# Side-chain changes in a minibinder against a phage jelly roll protein

An exposed β-strand offers backbone hydrogen bonds, but water can satisfy those too. A binder must therefore pair with the strand while also burying nonpolar surface and accommodating nearby charges. That was the problem posed by this site on an RmlC-like jelly roll fold protein from an unclassified Caudoviricetes virus, where strands lie beside helices and polar loops. All structures and binding effects described here were computed, and none was measured.

Target sequence: MQVSAAINGVRVTPPSQTDLMIESFKENIGELANHLRAMDNDTTSIVEYFASDSYVREMVIPAGTCVIGRVHKTDCINILLEGDIVIVDNDGNRKEMKAPKVFIAKAGHQKAGFALTDTRWLNCFSCKEEQLSDVVNHFTVETEEEYMRLLENKL

Starting binder sequence: SDVSLSFGFYREDDDDDIYIQVDIEIKDGYITVEKTVEDEDDEDYASSIQRYEINKNSDDSDDFEATETFVDKGDKDTDDLKFRPFRLAYDFF

The two are predicted to dock like this:
Amino acid sequence: MQVSAAINGVRVTPPSQTDLMIESFKENIGELANHLRAMDNDTTSIVEYFASDSYVREMVIPAGTCVIGRVHKTDCINILLEGDIVIVDNDGNRKEMKAPKVFIAKAGHQKAGFALTDTRWLNCFSCKEEQLSDVVNHFTVETEEEYMRLLENKL
Amino acid sequence: SDVSLSFGFYREDDDDDIYIQVDIEIKDGYITVEKTVEDEDDEDYASSIQRYEINKNSDDSDDFEATETFVDKGDKDTDDLKFRPFRLAYDFF
């Protein structure tokens, strides 16, 4: 078990641990997503809202769920509406968040979250369409490589 | 390939902080989740290990096989996540 560091009377302090985890985390989220992409998701559920110039996607995440996200094409307002969740993003930031919380995630981000309680998480977008048949691919891609190709093609 | 992801956080329990860690490893077609609860003031801890098989050949969801192992059983209760099965999901998030 990994707790042998604590059993040995020493727990490694955050500064060196944070630096070491940044690069490893980025690979792990992408690789984890690659393994999970083909699995059915019968765990999280979705509520969608369309207004004339906006789209909101609410994800309901049961306690005890680790959810691995897709790579977002655009900046996104995130709202933690209910619950406690621990987030790790592909920039190596780790934080526990307790509702309510509002923040902005930048284009190209991918994150993992572990819901400590039942959680309601909202993604909010500018959207002129009143209906989208493929919301997921409209706002996200599967991999960072795909995202980078999109950036290159916009030259 | 070997994949790992960890979540570590503290909880307040009476007069103490409890450290909780969830470690996820994917290896050899299995996902292994270790949940550890440690009370730093009493130096007690408990852990449980859950694992399930990925890439099954059936239409059923992944089989989930939970195996609990307590490494040190001082006075610490099992973690407060024990009543909720661990779940992995890939989604828009």

In the starting model, the 93-residue binder paired its last strand with the target, using the backbones of A89 and D91 against target C66, I68 and R70. Its terminal F92 and F93 lay among largely hydrophobic target side chains. Its first strand ran from the helical surface at target F25 and L32 to the sheet at target V86 and F114.

A script chose the changes, and each mutant was built on and compared with the incumbent, the best design up to that point. Residues belong to the binder unless marked as the target's.

1. E12K/F93L left the modelled interface about as good as before. Position 12, in a loop, made no lasting target contact with either charge. The smaller L93 kept target I87, K111 and W121 but lost target M59, I61 and V67, while its backbone gained hydrogen bonds to target N78 and W121 in a shifted pose. Those bonds may have offset the lost packing. The starting design remained the incumbent.

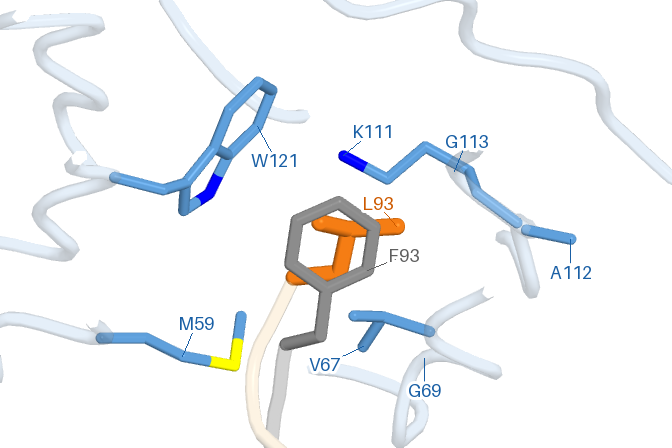
F93L is shown with the old side chain in gray, the new one in orange and target residues, including M59, V67 and W121, in blue. These views use one predicted model apiece and draw its polar contacts as dashes; a bond that most other predictions lack is treated as absent in the text.

2. With F7L/E34T/E38V/A89H, the modelled interface deteriorated severely, and no reliable binding mode emerged. F7 had rested on target C66, V86, V88 and F114, whereas E34 and E38 had no regular partners. A89 had paired with target C66 and I68. A histidine ring could have crowded that pairing, or leucine could have covered the sheet less well, but the effects could not be separated.

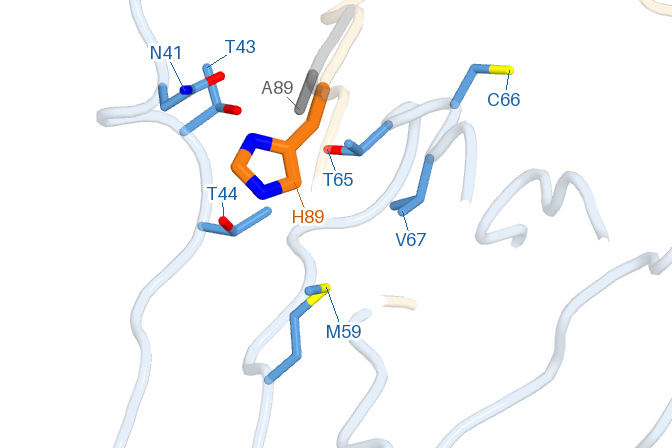
A89H is shown near target N41, T44, C66 and V67.

3. L5V/F9V/R84P/F86K outperformed the starting design in silico and became the incumbent. On the first strand, V5 kept target L32 and exchanged target F25 for I29, while V9 left target F114 for V86 and E96, retaining L116. In the loop before the last strand, P84 grazed target A63, and K86 only brushed target G64 where phenylalanine had packed on target C66 and F114. Valine suits β-strands and proline can stiffen a loop, but the contacts offered no clear explanation for the gain.

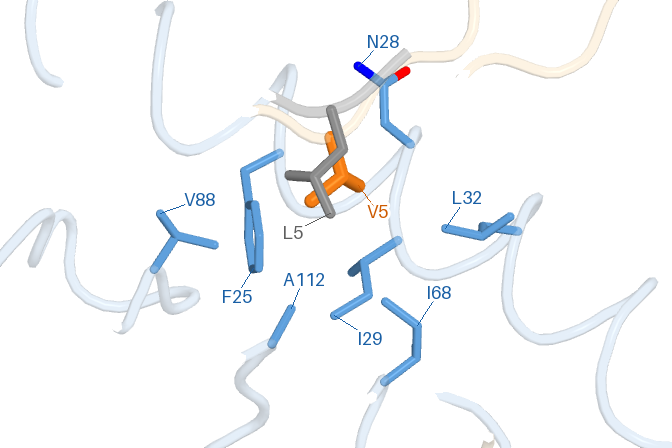
L5V is shown near target F25, N28, I29 and L32.

4. V9F/F93L underperformed the new incumbent in silico by a wide margin. F9 kept target V86 and L116 but lost target E96. L93 gave up target M59 and a backbone hydrogen bond to target H72, and D91 lost its bond to target N41. A looser C-terminal anchor was a plausible cause, although F93L had been tolerated in mutant 1. Neither change was kept.

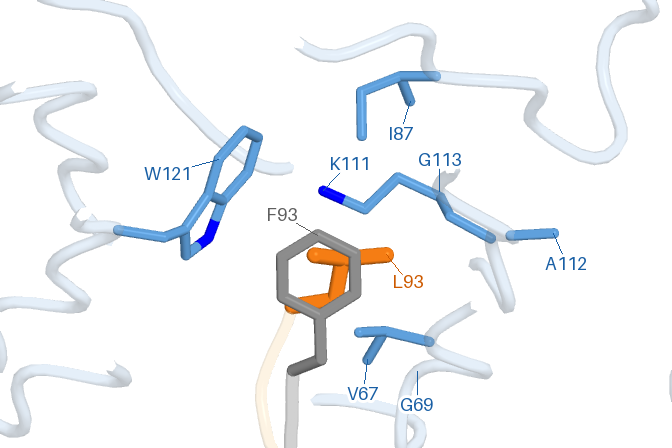
F93L is shown among target V67, I87, K111 and W121.

5. F64L/R87Q/A89K/Y90K made the modelled interface deteriorate sharply, leaving no dependable pose. F64 had touched target M39, and R87 and A89 had supplied backbone pairing. Y90 had lain against target A33, L36, R37, I68 and R70. Lysine there removed a broad ring and introduced positive charge near target arginines, a likely liability, though the other changes may have contributed.

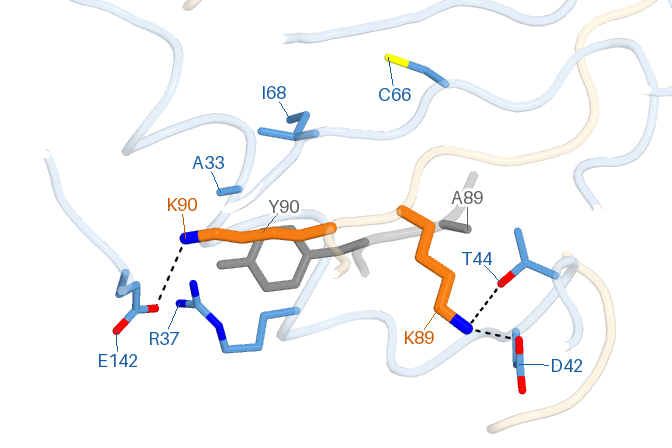
Y90K and A89K are shown near target A33, R37, T44, C66 and I68.

6. The V9F/P85R mutant improved the modelled interface and took over as incumbent. F9 kept target V86 and E96, left target L116 and extended over target R94 and K95, whose long aliphatic stems can support a ring. F7 also moved toward target I87 and R94. P85 had made no persistent contact, but R85 packed against target D42 and hydrogen-bonded to its backbone, a reasonable fit for an acidic loop. V9F had also appeared in mutant 4, so the contrasting results pointed to a benefit from P85R, a cost from F93L, or both.

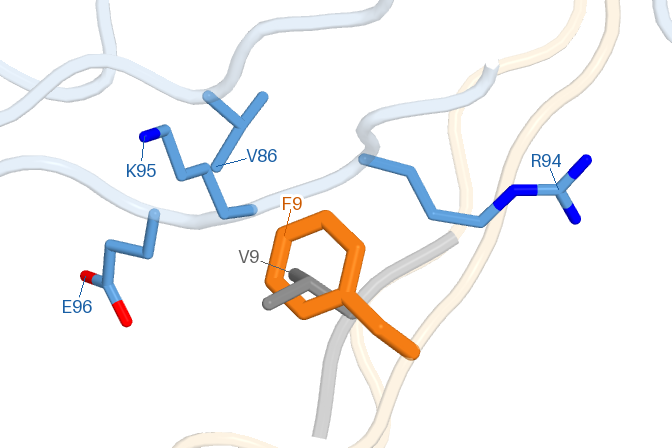
V9F is shown beside target V86, R94, K95 and E96, with the old binder laid onto the new pose.

7. S6R/A89N underperformed heavily in silico, and the binder could not be placed with confidence. S6, on the first strand, had no stable target contact, while A89 sat within the strand pairing. Asparagine is bulkier than alanine and often a poor strand former, so it may have disturbed that pairing. An effect of R6 could not be excluded.

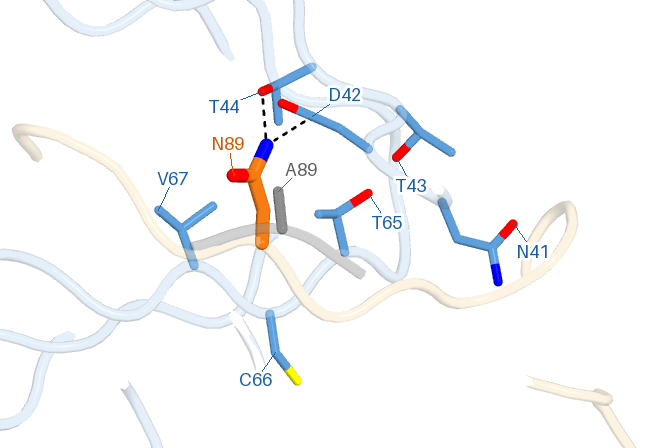
A89N is shown near target N41, T44, C66 and V67.

8. Under I31K/R87Q/D91N/F93V, the modelled interface deteriorated greatly and had no trustworthy pose. I31 had packed on target L32 and L36, a greasy surface ill suited to a charge. D91 had formed a salt bridge with target R57, which neutral asparagine cannot reproduce, and valine offered much less bulk than F93 for the pocket at target M59 and W121. R87 had paired with target C66 through its backbone. Several losses probably compounded.

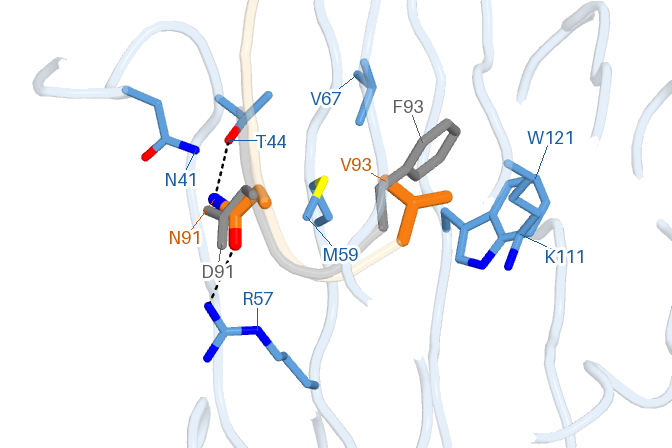
F93V and D91N are shown near target N41, R57, M59 and W121.

9. S4L/F93L underperformed the incumbent in silico. L4 simply preserved the backbone hydrogen bond that serine had made to target N28. L93 gained target A112 but lost target M59, V67 and the backbone bond to target H72. Incomplete filling of the pocket was a possible reason, though F7 and F9 also moved toward target F114.

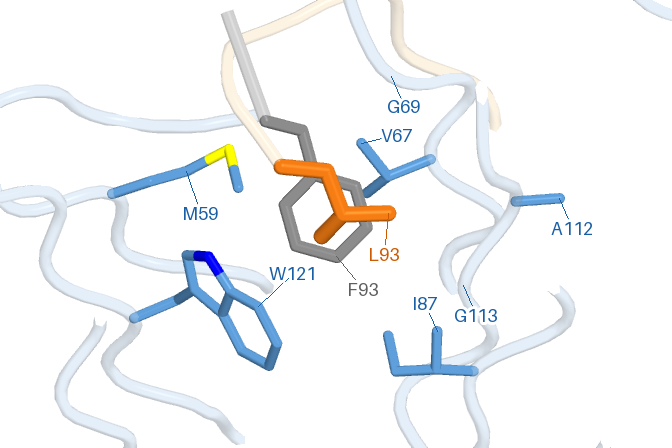
F93L is shown among target M59, V67, I87 and W121.

10. For S4L/A89N, the modelled interface deteriorated. L4 traded the backbone bond to target N28 for packing on target N28, E31 and L32, while V3 and V5 lost helix contacts. N89 preserved the strand pairing, touched target N41 and V67, and hydrogen-bonded to target T44. Asparagine could thus be accommodated, but the added contacts brought no net benefit, perhaps because burying an amide also means stripping away its water.

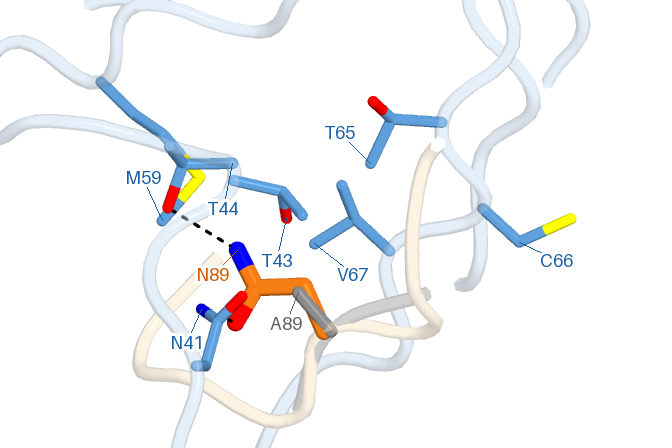
A89N is shown beside target N41, T44 and V67.

11. F92I/F93L produced a steep deterioration in the modelled interface. I92 kept target R57, N123 and F125 but no longer reached target H72, V135 or F139. L93 lost target M59, G69 and I87. The pose shifted, and S4 lost its bond to target N28 as well. Removing both terminal rings probably left too little bulk to seat this end of the binder.

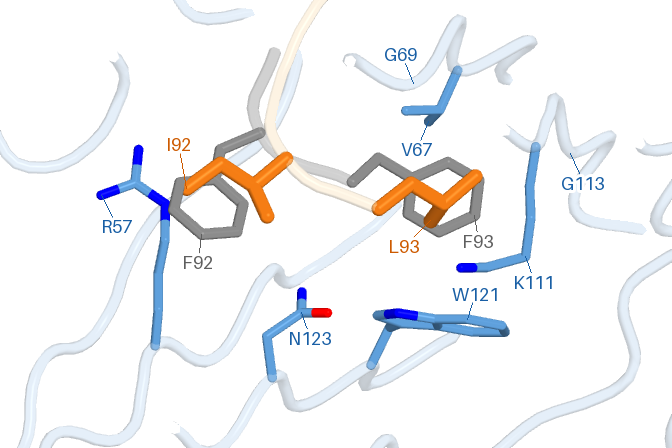
F93L and F92I are shown near target R57, V67, W121 and N123.

12. V33F/L88M/D91E/F93W fell far short of the incumbent in silico, yielding no credible pose. V33 had packed on target C66 and F114, and L88 on target L36 and C66. Glutamate retained the charge of D91 but lengthened its reach near target N41 and R57, while tryptophan enlarged the ring in the terminal pocket. Overcrowding was plausible, although it could not be traced to a particular change.

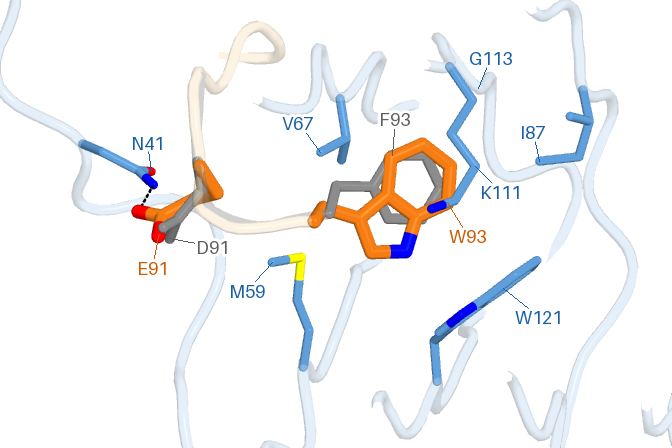
F93W and D91E are shown near target N41, M59, I87 and W121.

13. The combination S4L/F92I underperformed in silico. L4 again replaced the backbone bond to target N28 with helix packing, and V3 and V5 again lost contacts. I92 held target V135 and V136 but lost target H72, F125 and F139. These aromatic neighbours probably suited a flat ring better than a short, branched side chain, though S4L may have shared the cost.

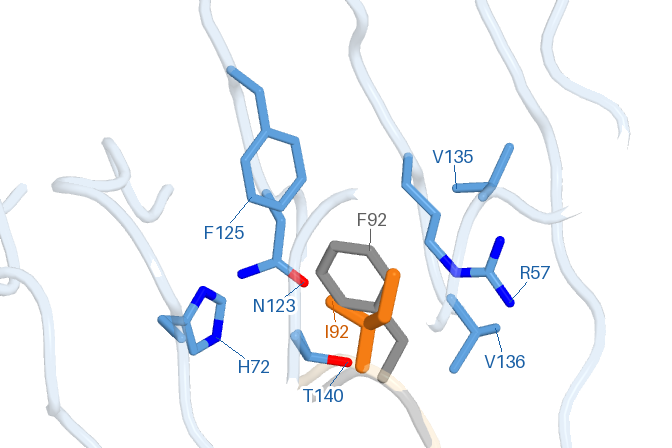
F92I is shown among target R57, H72, F125 and V136.

14. With I54L/A89N, the modelled interface deteriorated drastically, and the binder's placement became uncertain. I54, in a loop, had touched target H35, and leucine altered its branching without changing its size. Suspicion therefore fell more naturally on N89 in the paired strand, but mutant 10 had retained a pose with that residue, so any effect seemed to depend on context.

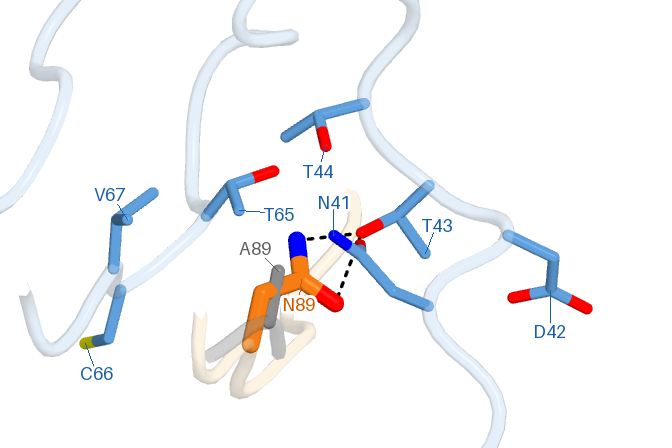
A89N is shown near target T43, T44, C66 and V67.

15. V22I/F93L underperformed its parent in silico. I22, on the second strand, packed on target F114 as valine had. L93 kept its backbone bonds to target H72 and K111 but lost target M59 and G69, while F7 left target V86 and I87. With the terminal backbone bonds intact, poorer packing was the likelier explanation, whether in the pocket or along the first strand.

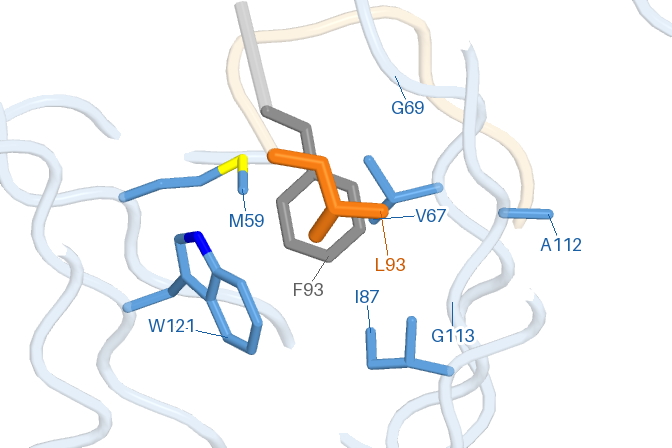
F93L is shown near target M59, V67, G69 and W121.

16. F9R/L88K caused the modelled interface to deteriorate substantially. R9 lost target V86, K95 and E96 and brought its positive charge close to that of target R94. K88 kept target L36 but exchanged target C66 for M39, placing a charged side chain against nonpolar surface. Repulsion at the first position and the cost of desolvation at the second were both reasonable explanations.

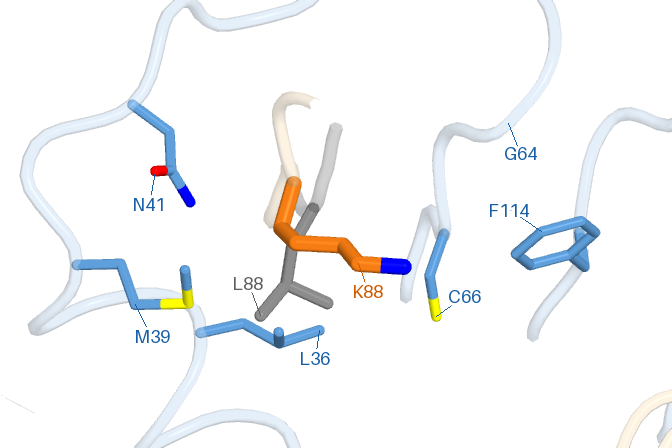
L88K is shown near target L36, M39 and C66.

17. K86F/A89N underperformed in silico by a large margin. In the incumbent, K86 had formed a salt bridge with target D42, hydrogen-bonded to target D40 and T43, and packed on target M39. Phenylalanine abandoned that network for target C66 and F114, and the pose shifted. N89 kept its backbone pairing and again bonded to target T44. The deficit was greater than in mutant 10, consistent with K86 being useful at the acidic loop, although A89N prevented a clean attribution.

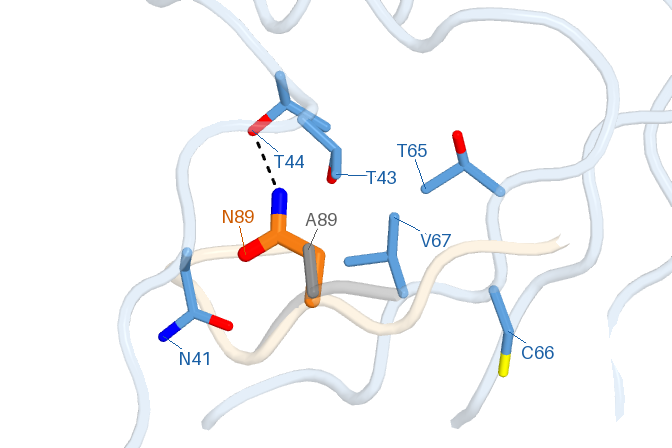
A89N is shown beside target N41, T43, T44 and V67.

The best design overall was mutant 6, which far outperformed the start in silico and had a confidently predicted interface. Its net changes were L5V/R84P/P85R/F86K, since position 9 had returned to phenylalanine.

Final binder sequence: SDVSVSFGFYREDDDDDIYIQVDIEIKDGYITVEKTVEDEDDEDYASSIQRYEINKNSDDSDDFEATETFVDKGDKDTDDLKFPRKRLAYDFF

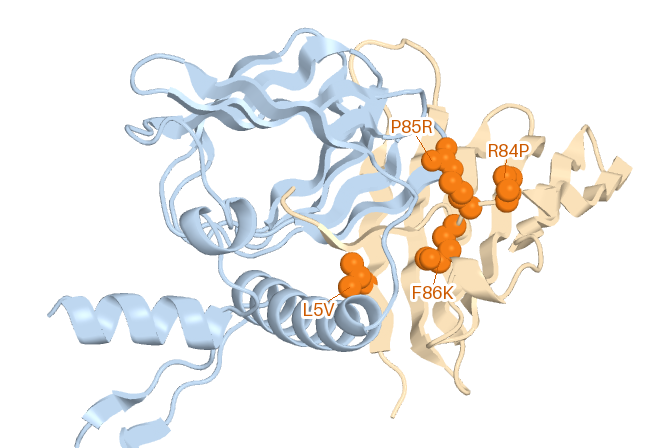
The whole final complex is shown with the target in pale blue, the binder in pale orange and side chains that differ from the start as orange spheres.

For this target, the predictions favored a C-terminal strand whose backbone, at positions 87, 89 and 91, paired with target C66, I68 and R70. Along it they favored a hydrophobic L88 against target L36, a small A89, an aromatic Y90 against the helix, and an acidic D91 beside target R57. They also favored phenylalanine at both 92 and 93, the former among target H72, F125 and F139 and the latter between target M59 and W121. Leucine at 93 was tolerated only in the starting background.

Around that core, the favored design placed the basic R85 and K86 at the acidic loop around target D42. It covered the target helix with V5 and I31, and the sheet near target V86 with F7 and F9. The predictions argued against enlarging A89, shrinking the terminal rings, putting positive charge on hydrophobic patches or beside target R94, and replacing S4 with leucine. Because every mutant combined changes, these preferences remained inferences, best supported where a pattern recurred.